# A nanobody interface with a KwaB-like protein

The target is a KwaB-like domain-containing protein from Gammaproteobacteria, named for the Kiwa anti-phage system. The sequence used here may be a single domain of it. The binding site spans a helix and the loop region that follows, and the binder is a 113-residue nanobody.

Target sequence: MRSGKGVFFTTHKTRVVKMTDDVLRLNNNFIFAKIGQSYLINNINAFEKELGFDKIIHTKAEQYSSSIESRGLVHNLEKFNKRLKNETHFARKFVKVFKNSAVIEQELSNEEIISFAMSKSFYENKLKLTADGNQFDLNSIQRCSYFLQLLDDEFLKSELTGMNYIARAKDRASS

Starting nanobody: DVQLVESGGGLVQPGGSLRLSCAASESISSFNYLAWYRQGPGEQRELVAVISNSGLGNYADSVKGRFTISRDNAKNMVYLLMSNLRPEDTAVYYCNRVQGGPWGQGTQVTVSS

Predicted complex (target, then binder):
Amino acid sequence: MRSGKGVFFTTHKTRVVKMTDDVLRLNNNFIFAKIGQSYLINNINAFEKELGFDKIIHTKAEQYSSSIESRGLVHNLEKFNKRLKNETHFARKFVKVFKNSAVIEQELSNEEIISFAMSKSFYENKLKLTADGNQFDLNSIQRCSYFLQLLDDEFLKSELTGMNYIARAKDRASS
Amino acid sequence: DVQLVESGGGLVQPGGSLRLSCAASESISSFNYLAWYRQGPGEQRELVAVISNSGLGNYADSVKGRFTISRDNAKNMVYLLMSNLRPEDTAVYYCNRVQGGPWGQGTQVTVSS
Repeated sequence: MRSGKGVFFTTHKTRVVKMTDDVLRLNNNFIFAKIGQSYLINNINAFEKELGFDKIIHTKAEQYSSSIESRGLVHNLEKFNKRLKNETHFARKFVKVFKNSAVIEQELSNEEIISFAMSKSFYENKLKLTADGNQFDLNSIQRCSYFLQLLDDEFLKSELTGMNYIARAKDRASS
Repeated sequence: DVQLVESGGGLVQPGGSLRLSCAASESISSFNYLAWYRQGPGEQRELVAVISNSGLGNYADSVKGRFTISRDNAKNMVYLLMSNLRPEDTAVYYCNRVQGGPWGQGTQVTVSS
């Protein structure tokens, strides 16, 4: 079954057409589909919107946000949830965090996450805690972004150079 | 409103050690995160170390492996043990709650040969 492994779409005058014939998928980076002699996807973001995939992402983001709420890490998720609802790129990143981030996978405690963030001047200057120190106060768009960056485990230190980086994309390496 | 008073600073030679103390006027067991900060001449105040109520410590990269933060909730004390001191550690050191209230007078640490 070739059509179940990938989807090829083409645009002509900005319309997206789903291919229903045989579909060949090459690696994770490429979707290839054939109609007659072949066409390629011109705009993947417009295609995802047309098929309602962004609604699936937003639904998953809402479900995962309930997990953040139930653990009590954030005082008020109102602004964060608004961004998840209104911004597909923010919602997609949040869903990816729950699939891929070591912070989530290793089930780090609120204490471990907060203590780390406050020990780095980068995060200490950009994230605010509630007065009792138990929760993040995400009372701005910028704080929501830095909180998501923190959960994505993006603050890394190179063992070779000692330099600190914000690493927005990472593959895990075995040691 | 908890008052935090720093002490234990002084003049020390490079490679030396010093232990700073921070005395609280009332119980610190309700403060989940306490920290040491420092401010060198002409510099902004920077975080040095953070300790949680359970004793989990985290450190700025510049002091990791040389400094140890600790707390004694029964005595209402926070400590900073500084080892292998360097001239760049010269600063006024402050104790406070993480993102907390007004700063105390601090305690001067001077590392010089």

Residues are numbered sequentially along each chain, without an antibody numbering scheme. All structures and binding outcomes here are computational estimates, and none has been measured.

At the start, the nanobody's CDR2 lies along the target helix at E111, E112, S115 and S119. CDR1 reaches the helix and the target loop around N134, while CDR3 meets target M118 and the stretch from E124 to L129. Each trial alters the running best, initially the starting nanobody, and is compared with it.

## The CDR1 and CDR3 loops

Trial 1 makes the change N32G in CDR1, where the asparagine hydrogen-bonds to target N134. Predicted binding is essentially unchanged, so the change is not kept. G32 only grazes target D132, which suggests that the lost bond contributes little.

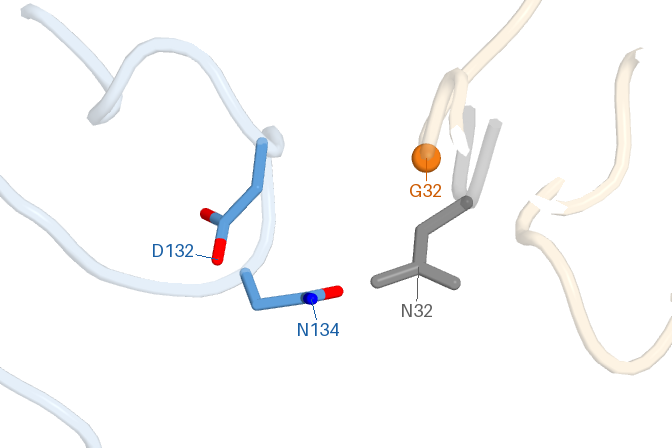
N32G is shown near target D132 and N134, with the old side chain in gray, the new one in orange and target residues in blue. Only one of the repeated predictions is pictured each time, with dashes for its possible hydrogen bonds; the discussion ignores those that don't recur across predictions.

Trial 2 tests R97K in CDR3, at an arginine in marginal contact with target A131. The variant ranks about level, and R97 stays. Lysine keeps the positive charge but finds no steady partner, so the original contact is probably minor.

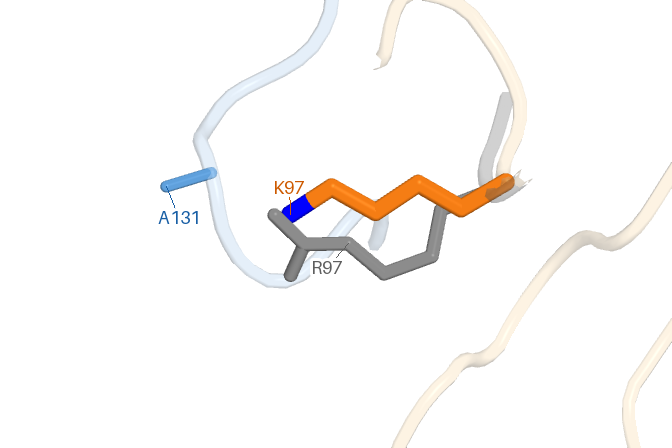
R97K is shown beside target A131.

Trial 3 introduces Q99R, also in CDR3. The glutamine rests against target M118 and K128 and hydrogen-bonds to the backbone of E124, L127 and L129. The variant ranks far worse and is discarded. The model cannot place it reliably, so its contacts are unknown. Glutamine's neutral amide both donates and accepts hydrogen bonds, and a longer, charged arginine probably cannot match that fit.

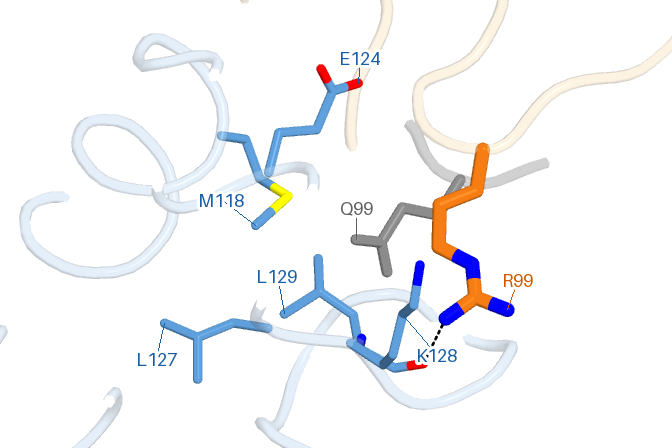
Q99R is shown with target M118, E124, L127, K128 and L129.

## Against the target helix

Trial 4 makes V50P at the base of CDR2, where valine lies against target S119. The modelled interface deteriorates, and valine is retained. P50 touches both M118 and S119, while nanobody Y33 trades its packing on target E111 for a hydrogen bond to that residue's backbone. These contacts do not explain the decline. Proline, rigid and lacking a backbone NH, may disturb the strand that supports CDR2.

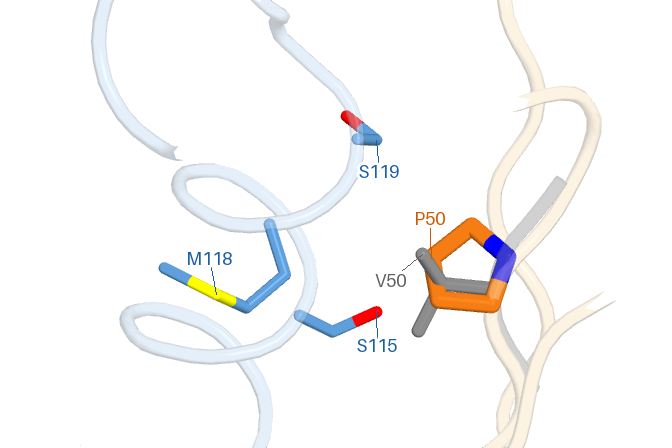
V50P is shown with target S115, M118 and S119.

Trial 5 tests Y33L in CDR1, replacing a ring that contacts target E111, I114, S115 and G133. The change is predicted to strengthen binding, and this design becomes the running best. L33 nestles against I114 and M118, whose nonpolar side chains plausibly suit leucine better than the bulkier tyrosine.

The surroundings shift too. Nanobody N32 gives up its bond to target N134, bonds to the backbone of D132 and G133, and settles against G133. Nanobody L56 loses its packing on target E111, and nanobody D61 its salt bridge with target K120.

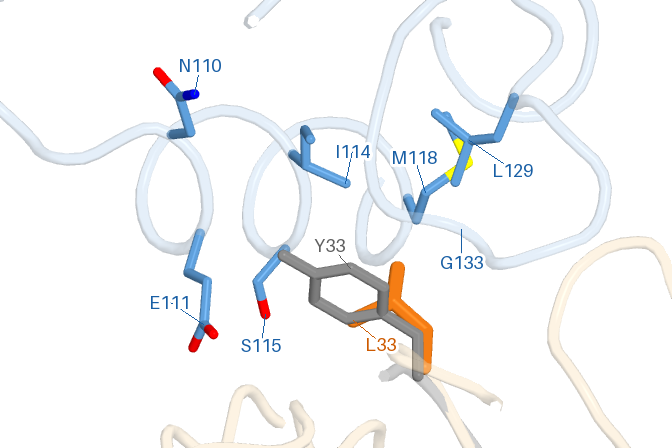
Y33L is shown among target residues including E111, I114, S115, M118 and G133.

Trial 6 introduces S52D in CDR2, where serine hydrogen-bonds to target E111. The variant is predicted to bind much more weakly and is dropped. D52 only brushes E111 and S115, and nanobody S54 also loses its bond to E111. The likely cause is that a hydroxyl donor has given way to a carboxylate, which repels the glutamate.

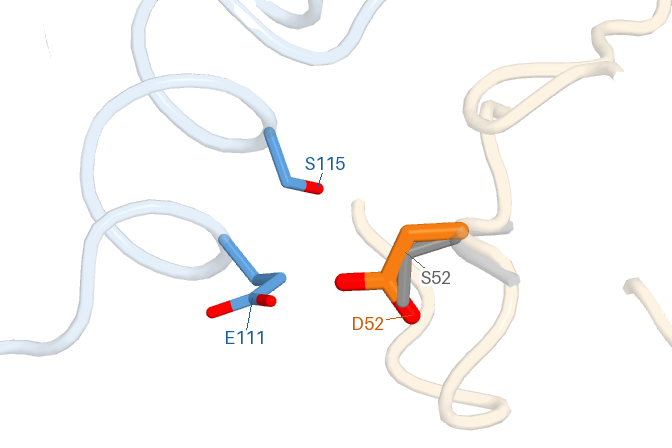
S52D is shown with target E111 and S115.

Trial 7 combines N32G and S52G. N32 bonds to the target backbone at D132 and G133 and contacts G133 and N134, while S52 bonds to E111. The pair scores far below the running best and is set aside. No dependable binding arrangement emerges. Loss of the serine hydroxyl is a reasonable suspect, since N32G was tolerated earlier, but this trial cannot separate the changes.

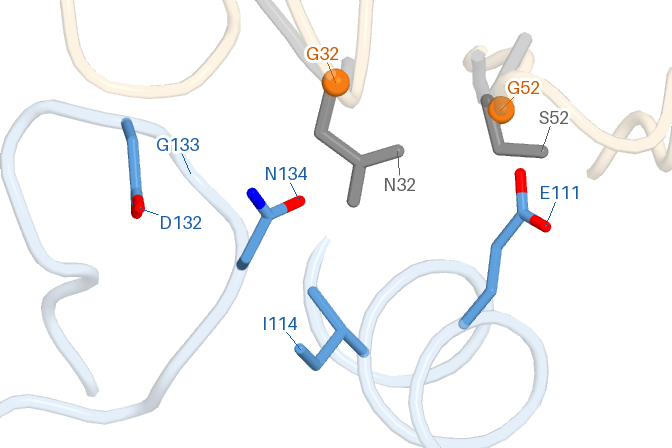
N32G and S52G are shown with target E111, I114, D132, G133 and N134.

Trial 8 pairs N32G with V50I. N32 again sits against the target loop from D132 to N134, and V50 against S119. The modelled interface improves, and both changes are carried forward. G32 keeps the backbone-to-backbone bond with D132, which needs no side chain, and I50 reaches M118 as well as S119. The backbones of nanobody S30 and S54 gain bonds to target N134 and E111, respectively, and nanobody Q99 gains packing on M118.

Isoleucine may fill the space by the helix while preserving the strand, and glycine may let CDR1 settle. Neither is tested alone in this background, so the credit belongs to the pair.

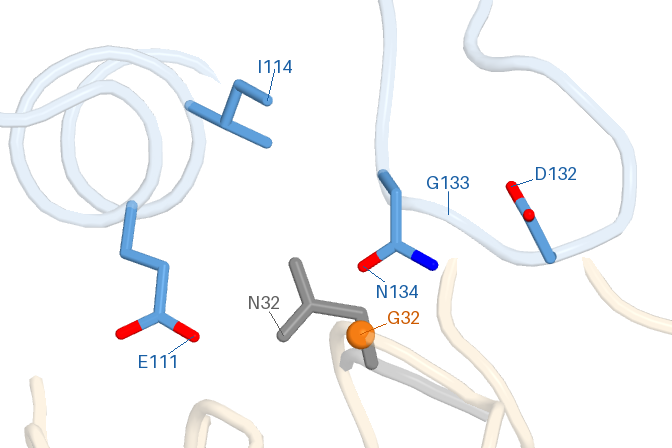
N32G is shown with target E111, I114, D132, G133 and N134.

## The CDR1 edge and CDR2 flank

Trial 9 makes S30G in CDR1, where the residue bonds to target N134 through its own backbone. The variant ranks about the same, so serine remains. G30 makes the same bond, suggesting that the side chain is dispensable.

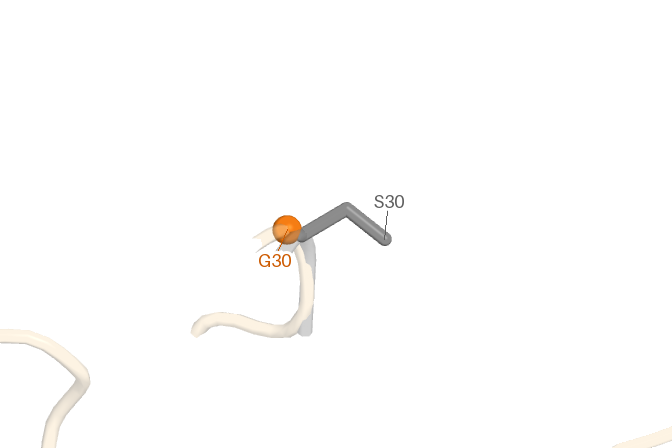
S30G is shown with no target residue close enough to be drawn.

Trial 10 combines S30W with N53G. S30 supplies the backbone bond to target N134, and N53, in CDR2, just reaches E111. Together the changes are predicted to weaken binding sharply, and neither is kept. W30 loses the bond and only skims D132 and N134. G53 remains marginal to E111, but nanobody S54 loses its backbone bond to that glutamate. Tryptophan's bulk could displace CDR1, or glycine could loosen CDR2, and either might account for the result.

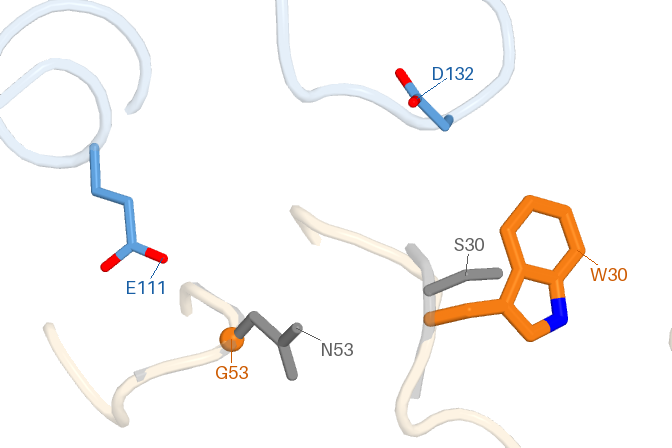
S30W and N53G are shown with target E111 and D132.

Trial 11 tests N58D in CDR2. The asparagine hydrogen-bonds to target S115 and lies against S115 and S119. The variant ranks far worse and is discarded, with its position on the target left uncertain. Aspartate has nearly the same shape, so the likely problem is losing the amide donor or placing a negative charge against the helix.

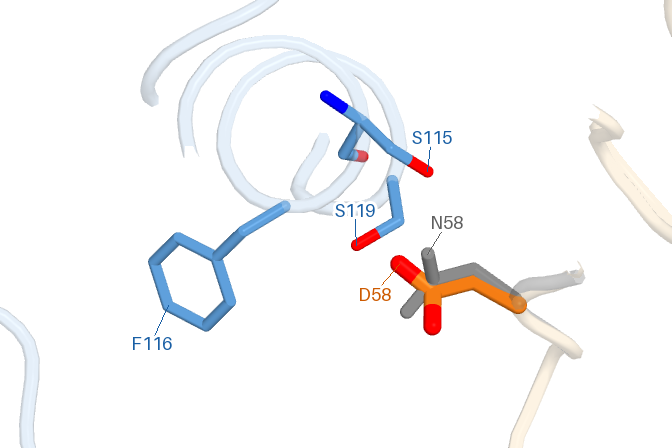
N58D is shown with target S115, F116 and S119, with the variant laid onto the earlier design's pose.

Trial 12 introduces F31I in CDR1, where the ring leans on target D132. The variant scores above the running best and takes its place. I31 has only slight contact with D132, so new contacts do not explain the gain. The smaller side chain may simply sit more comfortably at this polar edge.

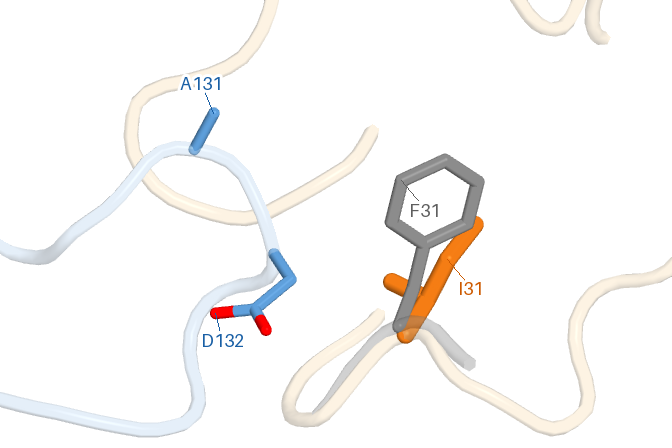
F31I is shown beside target A131 and D132.

## The CDRs around the helix and loop

Trial 13 makes Q99N, shortening the CDR3 side chain that contacts target M118 and K128 and bonds to the backbone of E124, L127 and L129. The modelled interface deteriorates markedly, and glutamine stays. N99 still bonds to E124 and the L129 backbone, but loses the L127 bond and the packing. An amide alone appears insufficient without glutamine's reach.

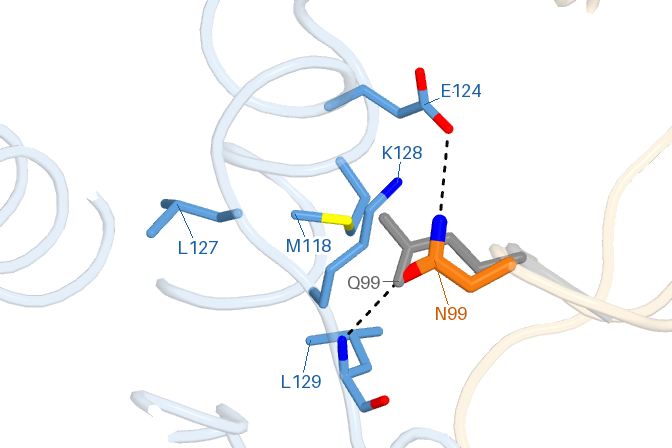
Q99N is shown with target M118, E124, L127, K128 and L129.

Trial 14 pairs S30G with N53R. The S30 backbone bonds to target N134, and N53 lies at the fringe of E111. Predicted binding hardly moves, and the running best stands. G30 preserves the bond, while R53 only grazes E111 and N134. A positive charge near the glutamate yields no salt bridge here.

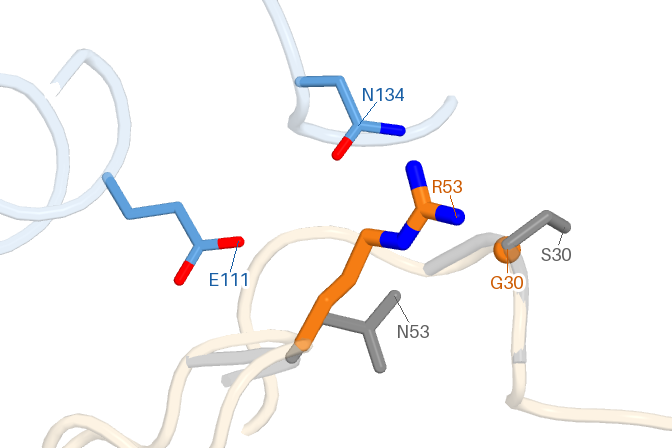
S30G and N53R are shown with target E111 and N134.

Trial 15 tests S52R, replacing the serine that touches and hydrogen-bonds to target E111. The variant is predicted to bind far more weakly and is dropped. R52 spreads over E111, E112 and S115 and bonds to S115, but lacks serine's bond to E111. The nanobody's N53 backbone gains a bond to E111, while its N58 loses packing on S119. With both charges faring poorly at position 52, the site seems to need a small hydroxyl donor.

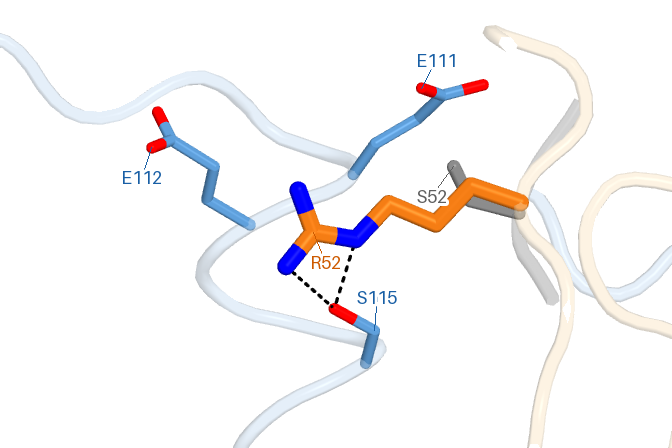
S52R is shown with target E111, E112 and S115.

Trial 16 makes S30G alone, now alongside I31, at the serine whose backbone bonds to target N134. The modelled interface holds steady, and the change is not adopted. The bond again survives, as expected for a backbone contact.

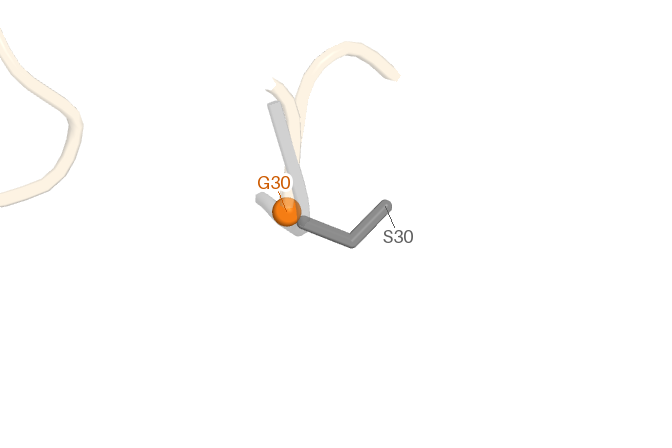
S30G is shown, with no target residue near enough to appear.

## The whole interface

The best design comes from trial 12 and carries F31I, N32G, Y33L and V50I. It ranks far better than the start, and its interface is predicted with confidence.

Final nanobody: DVQLVESGGGLVQPGGSLRLSCAASESISSIGLLAWYRQGPGEQRELVAIISNSGLGNYADSVKGRFTISRDNAKNMVYLLMSNLRPEDTAVYYCNRVQGGPWGQGTQVTVSS

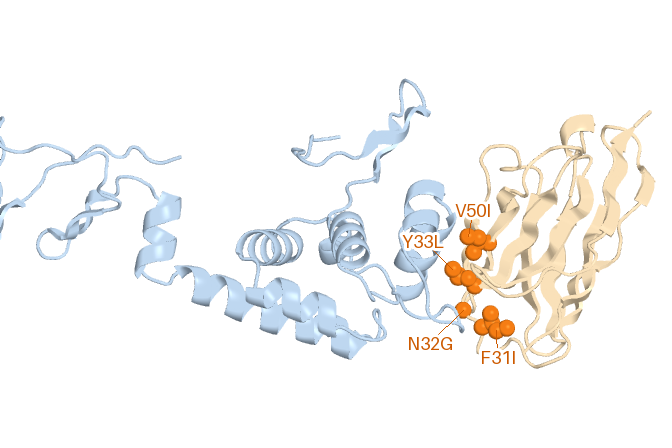
The final complex is shown with the target in pale blue, the nanobody in pale orange and the side chains that differ from the start as orange spheres.

The predictions favor aliphatic side chains against the target helix. Nanobody L33 covers target I114, S115 and M118, and I50 covers M118 and S119. Nanobody V98, L47 and L56 add packing on target M118, S119 and E112, respectively.

They also favor neutral polar groups of the right length. Nanobody S52 and S54 bond to target E111, N58 bonds to S115, and Q99 reaches the backbone of E124, L127 and L129. CDR1 holds target N134 and D132 through its backbone at positions 30 and 32, where glycine is tolerated, and isoleucine is preferred to phenylalanine at 31.

The predictions disfavor either charge at nanobody position 52, aspartate at 58, arginine or asparagine at 99, and proline at 50. They also disfavor the combinations N32G with S52G and S30W with N53G. Added contacts alone are a poor guide, since the favored designs pair snug nonpolar packing with well-placed hydrogen bonds.